# Side-chain chemistry at the interface between a nanobody and a NUDIX hydrolase

A surface that mixes nonpolar side chains, acidic groups and exposed backbone makes competing demands on a binder. Covering hydrocarbon is favorable, but every polar group stripped of water in the process needs a new partner. The site studied here, on a NUDIX hydrolase from Bacillaceae, posed this problem across several β-strands, the end of a helix and a short C-terminal tail.

Target sequence: MYLYGPLAGSFTVMEKESKFLLCYNTYRKQWELPAGKREENETPRECAVRELYEETGQRPAELDFLGLMKLEKSDGEIKYNPVYYGQLAKLLPFSENEETDQIMLWDLSADIGTMDKIDRKLLQVVAGNL

Starting nanobody (VHH): QVQLQESGGGLVQAGGSLRLSCTASGRTFGTYRSGWFRQAPGKDREFVAAIFWSGGSTDNAGSVKGRFTISRDNAKNTVYLQMNSLKPEDTAVYYCAARVFNAGDPLSPHIYWGQGTQVTVSS

Predicted complex (target, then binder):
């Protein structure tokens, strides 16, 4: 895909009518963007599609690549997370699973409690003004 | 580097129409939000309209909703602003802008600006 270092898991930013899809992680007890690690022989885009479906039940018609999110872990290791963007025409039925027990469309203003800090920052950038 | 070139500005009578164009050149792969701002004399620059590159989602300022339409032609790397029912208060320099996710870090996108094109709406 790109010439950057090792690729980590893929993220999706899904938008419907100016609201953004989040999933509630039952282990971390916080709202997050749909995301997960790549499986063997899986492209970053295939990973994004699979994780989105597994965590939220949503199937995008089209995903656009936004870039590689550079994250530094606590031990100094640099990872690059592919980030995709798409729009949902309709919200498909959701079935909870072990990792995710809720989904929502968030307008970036309502008080939703705890959300992953990096995911919040990414949404603010994607949704923000020029 | 991304370079933006506006065109289509000019003098028009109230009630008239203009179409502004903004053509992007350079490394534009991954540009995902483009739009228009305007600045009237003595006023702060204000948002007019924006569009996502591939999804076509648009956002318009309330003051131009229903009158201005933003669109894009991906084959030409061009974003358009169709301005209808123009009013004297639409008189301003119109700037094209792009927030570029150029395969780099989406947490730190670059914002590029055109040089601006004058729109003057006479009474």
């Amino acid at each position: 895909m790109y010439l950057y270092g090792p690729l980590a898991g893929s993220f999706t930013v899904m938008e419907k009518e100016s609201k953004f899809l989040l999933c509630y992680n039952t282990y971390r007890k916080q709202w997050e963007l749909p995301a997960g690690k790549r499986e063997e022989n899986e492209t970053p885009r295939e990973c994004a599609v699979r994780e989105l479906y597994e965590e939220t039940g949503q199937r995008p018609a089209e995903l656009d690549f936004l870039g590689l999110m550079k994250l530094e872990k606590s031990d100094g290791e640099i990872k690059y997370n592919p980030v995709y963007y798409g729009q949902l025409a309709k919200l498909l039925p959701f079935s909870e699973n072990e990792e995710t027990d809720q989904i929502m469309l968030w307008d970036l203003s309502a008080d939703i409690g705890t959300m992953d800090k990096i995911d919040r920052k990414l949404l603010q950038v994607v949704a923000g003004n020029l | 580097q991304v370079q933006l070139q506006e065109s289509g500005g000019g003098l028009v009578q109230a009630g008239g129409s203009l179409r502004l164009s903004c053509t992007a050149s350079g490394r534009t792969f991954g540009t995902y939000r483009s739009g228009w701002f305007r600045q009237a004399p003595g006023k702060d620059r204000e948002f007019v309209a924006a569009i996502f590159w591939s999804g076509g989602s648009t956002d318009n300022a309330g003051s131009v909703k229903g009158r201005f339409t933003i669109s894009r032609d991906n084959a030409k790397n061009t974003v358009y602003l169709q301005m209808n029912s123009l009013k004297p208060e639409d008189t301003a320099v119109y700037y094209c802008a792009a927030r570029v996710f150029n395969a780099g870090d989406p947490l730190s996108p670059h914002i590029y600006w055109g040089q601006g094109t004058q729109v003057t709406v006479s009474s």

Nothing was measured in the laboratory, and every structure and outcome came from computation. Residues were numbered sequentially along each chain, without an antibody numbering scheme. All mutations were in the binder, and each mutant was built from and compared with the working design, the best one up to that point.

## The C-terminal tail and its surroundings

Carrying S57->L/R99->V, the nanobody was predicted to bind worse than the starting design. In CDR3, R99 had hydrogen-bonded to the backbone of target V125, V126, G128 and N129, whereas S57 in CDR2 only grazed target Q87. The mutant could not be placed reliably on the target. A valine side chain cannot donate hydrogen bonds, which made position 99 the likelier cause.

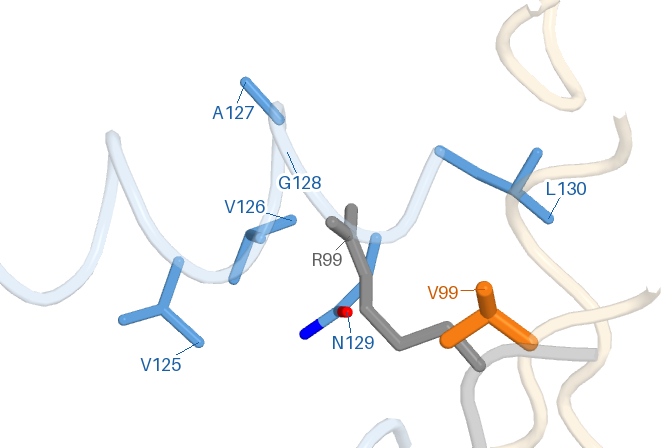
R99->V beside target V125 to L130, with the old side chain gray, the new one orange and target residues blue. Throughout, dashed lines are the polar contacts of just the one model drawn; the description keeps to bonds found in a majority of the models.

Mutant S54->N/R99->W showed a loss in predicted affinity and had no well-defined binding mode. It altered both the arginine and S54 of CDR2, which had hydrogen-bonded to target D64. Tryptophan is large, but its single ring NH was probably a poor substitute for the several donors of a guanidinium group.

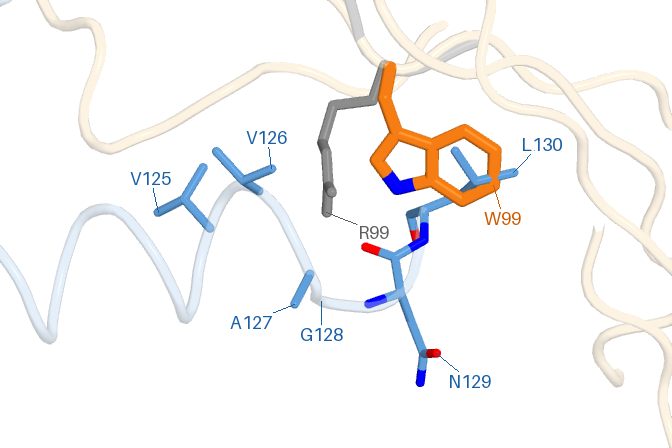
R99->W overlaid on the earlier pose, near target V125 to L130.

Against the target, S54->Q/F101->R made for a worse binder in the model, with an uncertain orientation. F101 of CDR3 had rested on target L66. Arginine would bring a charge to that nonpolar contact, while glutamine might overreach the bond that S54 had made to target D64. Either could have been responsible.

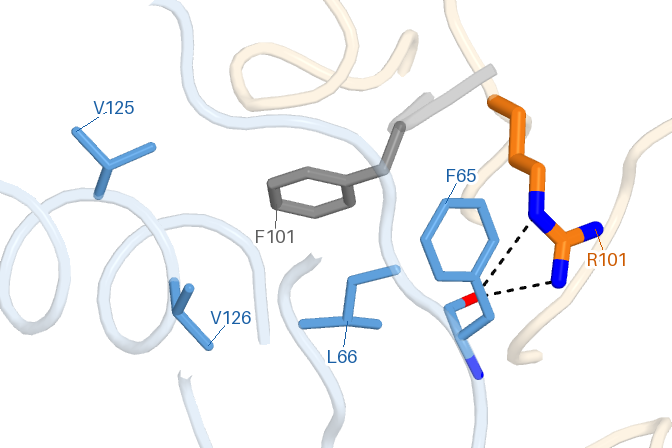
F101->R with target F65, L66, V125 and V126.

With R33->K/A50->E, the nanobody was expected to bind less well than the working design. R33 in CDR1 had bonded to the backbone of target G128 and lain against target L130, which A50 in CDR2 just brushed. No dependable complex emerged. Lysine's shorter reach, or a carboxylate placed beside the target's terminal leucine, may have been unfavorable.

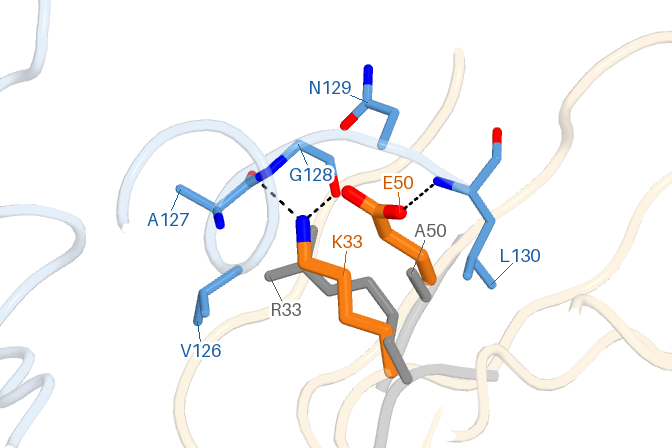
R33->K/A50->E beside target V126 to L130.

Mutant S34->M/A103->M gave a loss in computed affinity. S34 in CDR1 had scarcely reached target L130, and A103 in CDR3 had packed against target Y2. Two long side chains in place of small ones might have crowded the interface, although the mutant's geometry was too uncertain to show this.

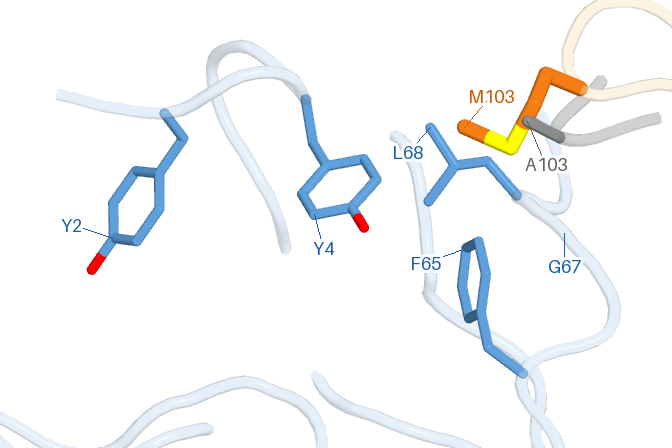
A103->M with target Y2, Y4, F65, G67 and L68.

On its own, R99->I made for a weaker predicted binder that lacked a clear position on the target. This mutant isolated position 99. Backbone carbonyls at the end of a helix lack their usual partners, and arginine can serve several at once, so the loss plausibly reflected isoleucine's inability to do the same. The starting sequence remained the working design.

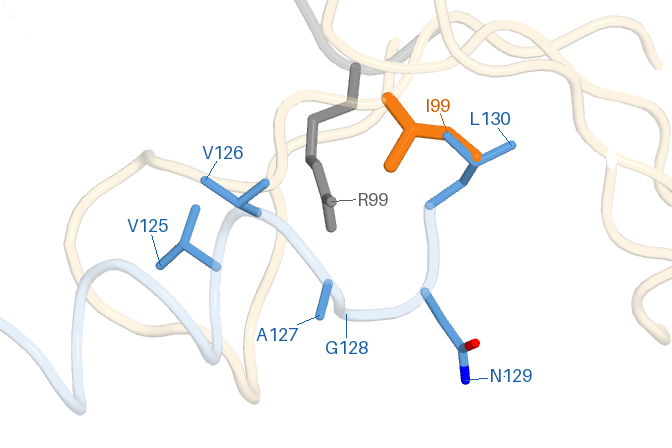
R99->I overlaid on the earlier pose, near target V125 to L130.

## Where the helix meets the sheet

Carrying G30->V/Y32->R, both in CDR1, the nanobody was predicted to bind better, and it became the working design. G30 had made no lasting contact, whereas V30 packed against target D64. Y32 had leaned on target L66, but R32 formed a salt bridge with target E15, lay against Y85, V126 and A127, and bonded to the A127 backbone. Arginine's long stem and charged tip seemed suited to this mixed surface, though neither mutation was tested alone. Elsewhere, binder S54 gained contact with target Q87, while binder R33 lost its bond to target G128 and its packing on L130, and binder F52 left target Y85.

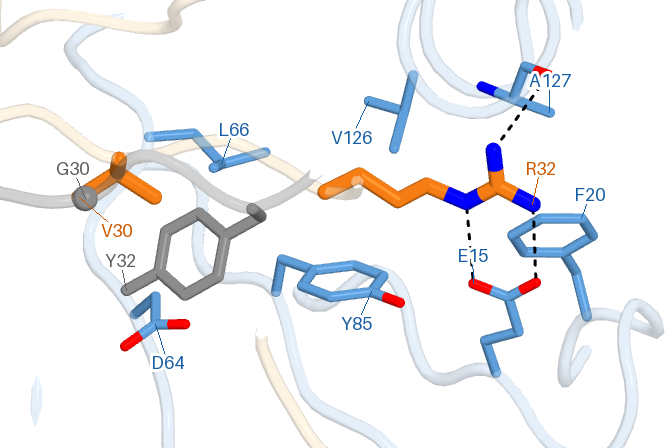
G30->V/Y32->R, with the old binder overlaid on the new pose, among target E15, D64, L66, Y85, V126 and A127.

Mutant R33->Q/R99->H showed a large loss in predicted affinity, and its placement was unresolved. By then R33 only skimmed the target's tail, but R99 still bonded to the backbone of target V125 and lay against G128. Histidine, shorter and mostly neutral, probably could not take over that role.

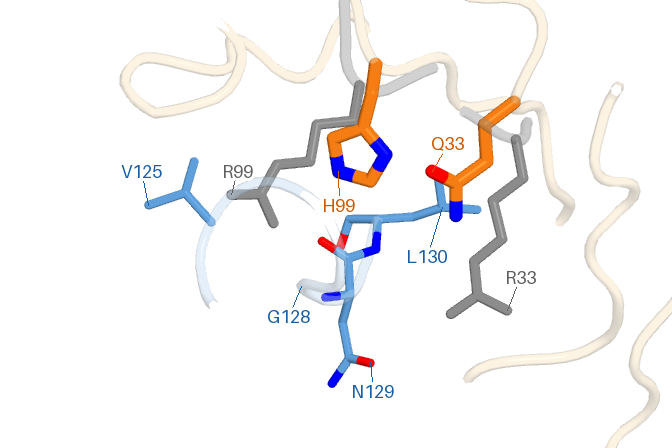
R33->Q/R99->H overlaid on the earlier pose, near target V125, G128, N129 and L130.

Against the target, R32->W/A50->F made for a far worse modelled binder, with no trustworthy complex. Tryptophan could not reproduce the salt bridge between R32 and target E15, and phenylalanine added bulk where A50 had lightly touched target L130. Lost charge pairing and crowding were both plausible causes.

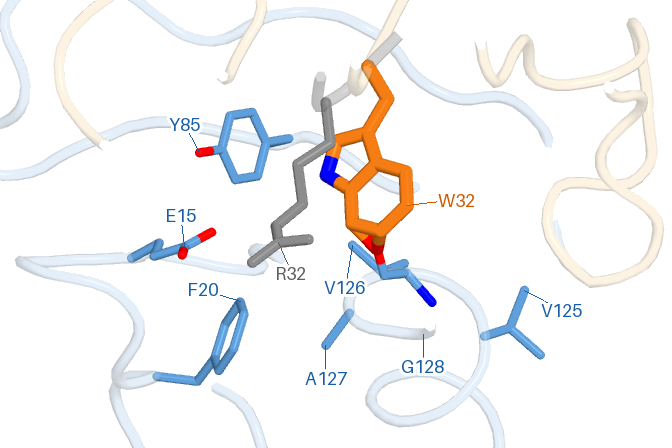
R32->W with target E15, F20, Y85 and V125 to G128.

Bearing R99->N/F101->G, the nanobody was expected to bind far worse than the working design. Asparagine is polar but was probably too short to reach the backbone of target V125 as R99 had. Glycine removed the ring that had covered target L66 and V126. With both CDR3 side chains changed, the model settled on no convincing arrangement.

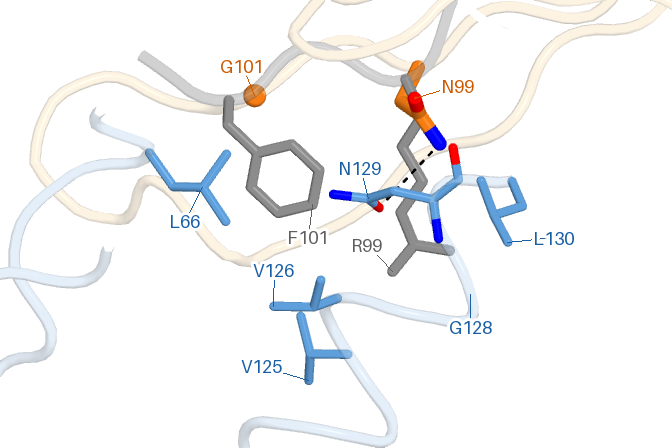
R99->N/F101->G with target L66, V125, V126 and G128 to L130.

Mutant S54->I/P106->G registered a loss in computed affinity and could not be positioned with confidence. P106 in CDR3 had nestled against target L66, G67, L68, M69, V83 and L122, while S54 met target Q87. Glycine would give up nonpolar surface and loosen the loop, although the branched isoleucine may also have contributed.

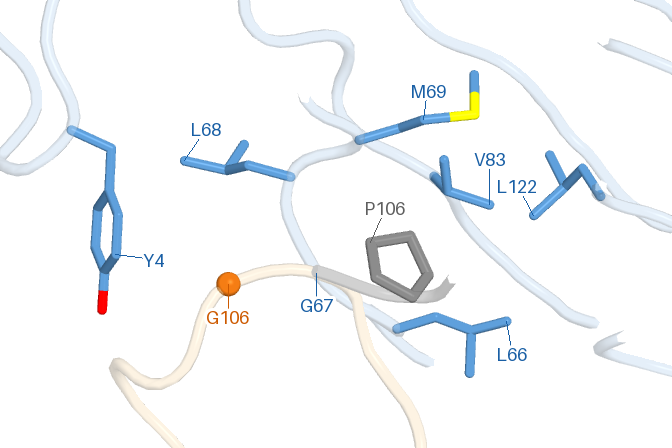
P106->G overlaid on the earlier pose, near target L66 to M69, V83 and L122.

The single mutation F52->R, in CDR2, made for a better predicted binder and was carried forward. The phenyl ring had rested against target E15, and arginine turned that contact into a salt bridge. Binder R33 also gained a hydrogen bond to the backbone of target A127. The simplest inference was that a cation suited this acidic neighbor better than a nonpolar ring did.

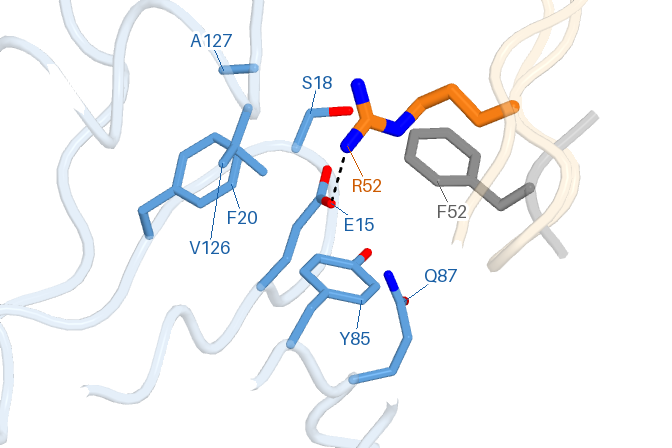
F52->R with target E15, S18, F20, Y85 and A127.

Carrying R32->M/N102->T, the nanobody was predicted to bind far better, and both mutations entered the working design. With binder R52 paired to target E15, R32 no longer held any steady contact. M32 instead packed against target L66, Y85 and V126, as suits a flexible nonpolar side chain, and binder R33 came to rest on target G128. In CDR3, N102 had only grazed target L66, and T102 had no persistent partner. The contacts therefore pointed to methionine, but an effect of threonine on loop shape could not be excluded.

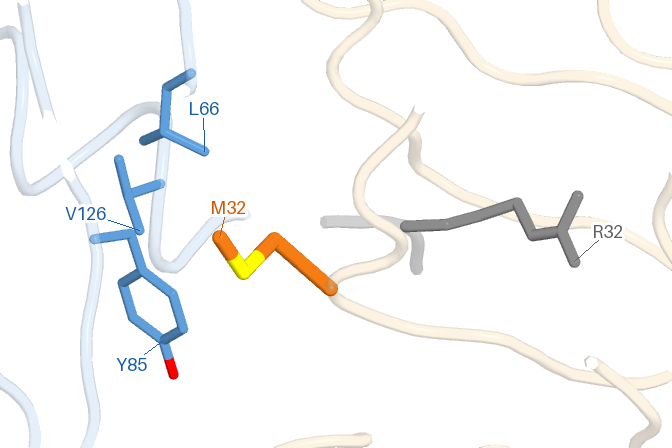
R32->M with target L66, Y85 and V126.

## From the tail across the strands

Mutant R99->Y/I111->F showed a large loss in modelled affinity and yielded no reliable structure of the complex. R99 had bonded to the backbone of target V125 and G128, while I111, also in CDR3, lay against target L130. Tyrosine offered a lone hydroxyl and no charge, and phenylalanine may have fitted the leucine less well.

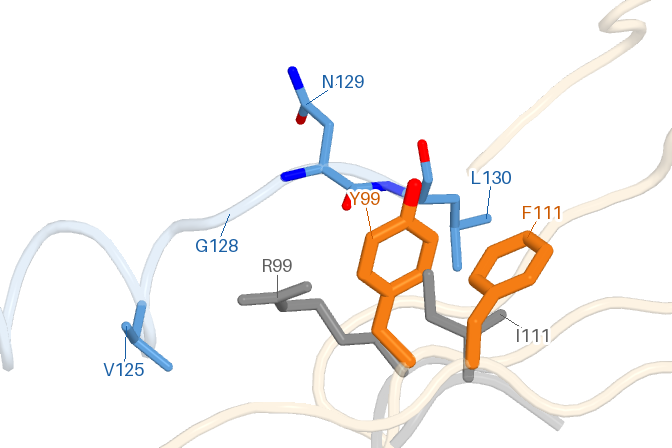
R99->Y/I111->F overlaid on the earlier pose, near target V125, G128, N129 and L130.

Against the target, G35->K/F101->W made for a much poorer predicted binder, whose orientation was left in doubt. F101 had covered target L66, V125 and V126, and G35 in CDR1 had been in marginal contact with target L130. The larger ring may not have fitted, or lysine may have found no room where glycine had stood.

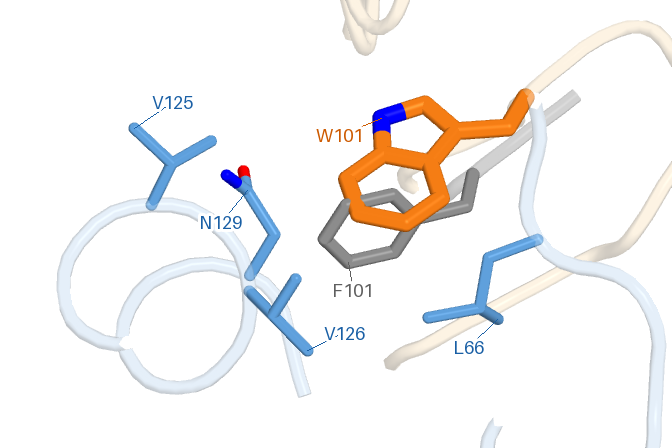
F101->W with target L66, V125, V126 and N129.

With V30->Q, the nanobody was expected to bind worse than the working design. Glutamine packed against target D64 and L66 just as valine had, so the local contacts did not explain the result. However, binder M32 lost contact with target V126, and binder A103 lost a backbone hydrogen bond to target L66. The longer, polar side chain may have shifted the neighboring loops, and valine was retained.

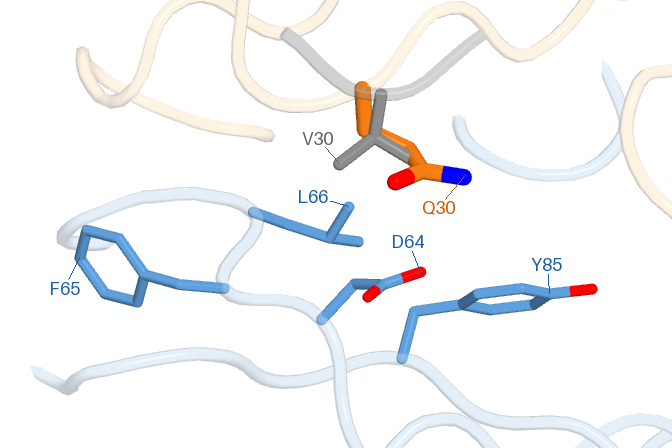
V30->Q with target D64, F65, L66 and Y85.

Mutant S57->P/D105->V brought a gain in predicted affinity and was adopted. D105 in CDR3 had only skirted target L68, M69 and K70, whereas V105 packed against target Y4, L68 and Y80. Valine probably suited this patch because, unlike a carboxylate, it costs little to remove from water. Position 57 remained peripheral, near target E17 and S18, although proline could have stiffened CDR2. Binder V30 also reached target Y85, and binder R52 gained packing and a backbone bond at target A127, while binder R33 lost its contacts with target A127 and G128.

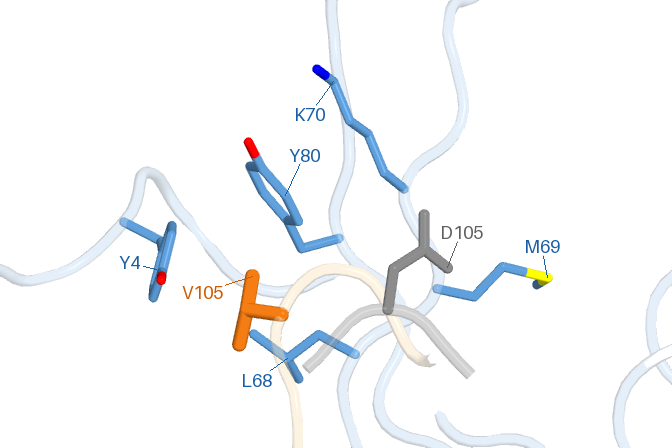
D105->V with target Y4, L68, M69, K70 and Y80.

## The interface as a whole

This mutant was the best design overall and was predicted to bind far better than the start, through a confidently modelled interface. Relative to the starting nanobody, it carried G30->V/Y32->M/F52->R/S57->P/N102->T/D105->V.

Final sequence: QVQLQESGGGLVQAGGSLRLSCTASGRTFVTMRSGWFRQAPGKDREFVAAIRWSGGPTDNAGSVKGRFTISRDNAKNTVYLQMNSLKPEDTAVYYCAARVFTAGVPLSPHIYWGQGTQVTVSS

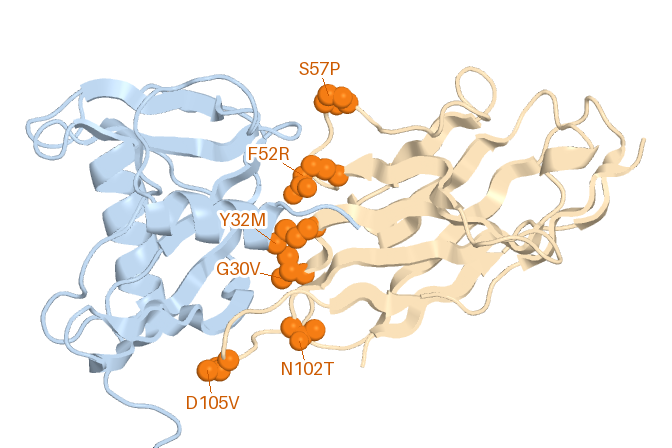
The final complex, with the target pale blue, the binder pale orange and side chains that differ from the start as orange spheres.

The predictions favored nonpolar cover for the target's strands and helix. Binder V30, M32 and F101 surrounded target L66, binder V105 and L107 extended that cover to target L68, Y80 and V83, and binder F37 and I111 met target L130. Backbone hydrogen bonds accompanied the packing, joining binder A103, G104 and L107 to the target strand at L66 and L68, and binder S54 and G55 to target E17 and S18.

They also favored positive charge where it had a definite partner, with binder R52 facing target E15 and binder R99 facing the backbone at the end of the target's helix. The clearest change to avoid was replacing R99, since every mutant that did so was predicted to bind worse, and glutamine at binder position 30 was also unfavorable. Replacing binder F101 or enlarging A50 or S54 looked risky, although those mutations were only tested in pairs. Overall, the predictions favored closely fitting nonpolar side chains at 30, 32, 101 and 105, with arginines at 52 and 99 to satisfy the polar groups alongside.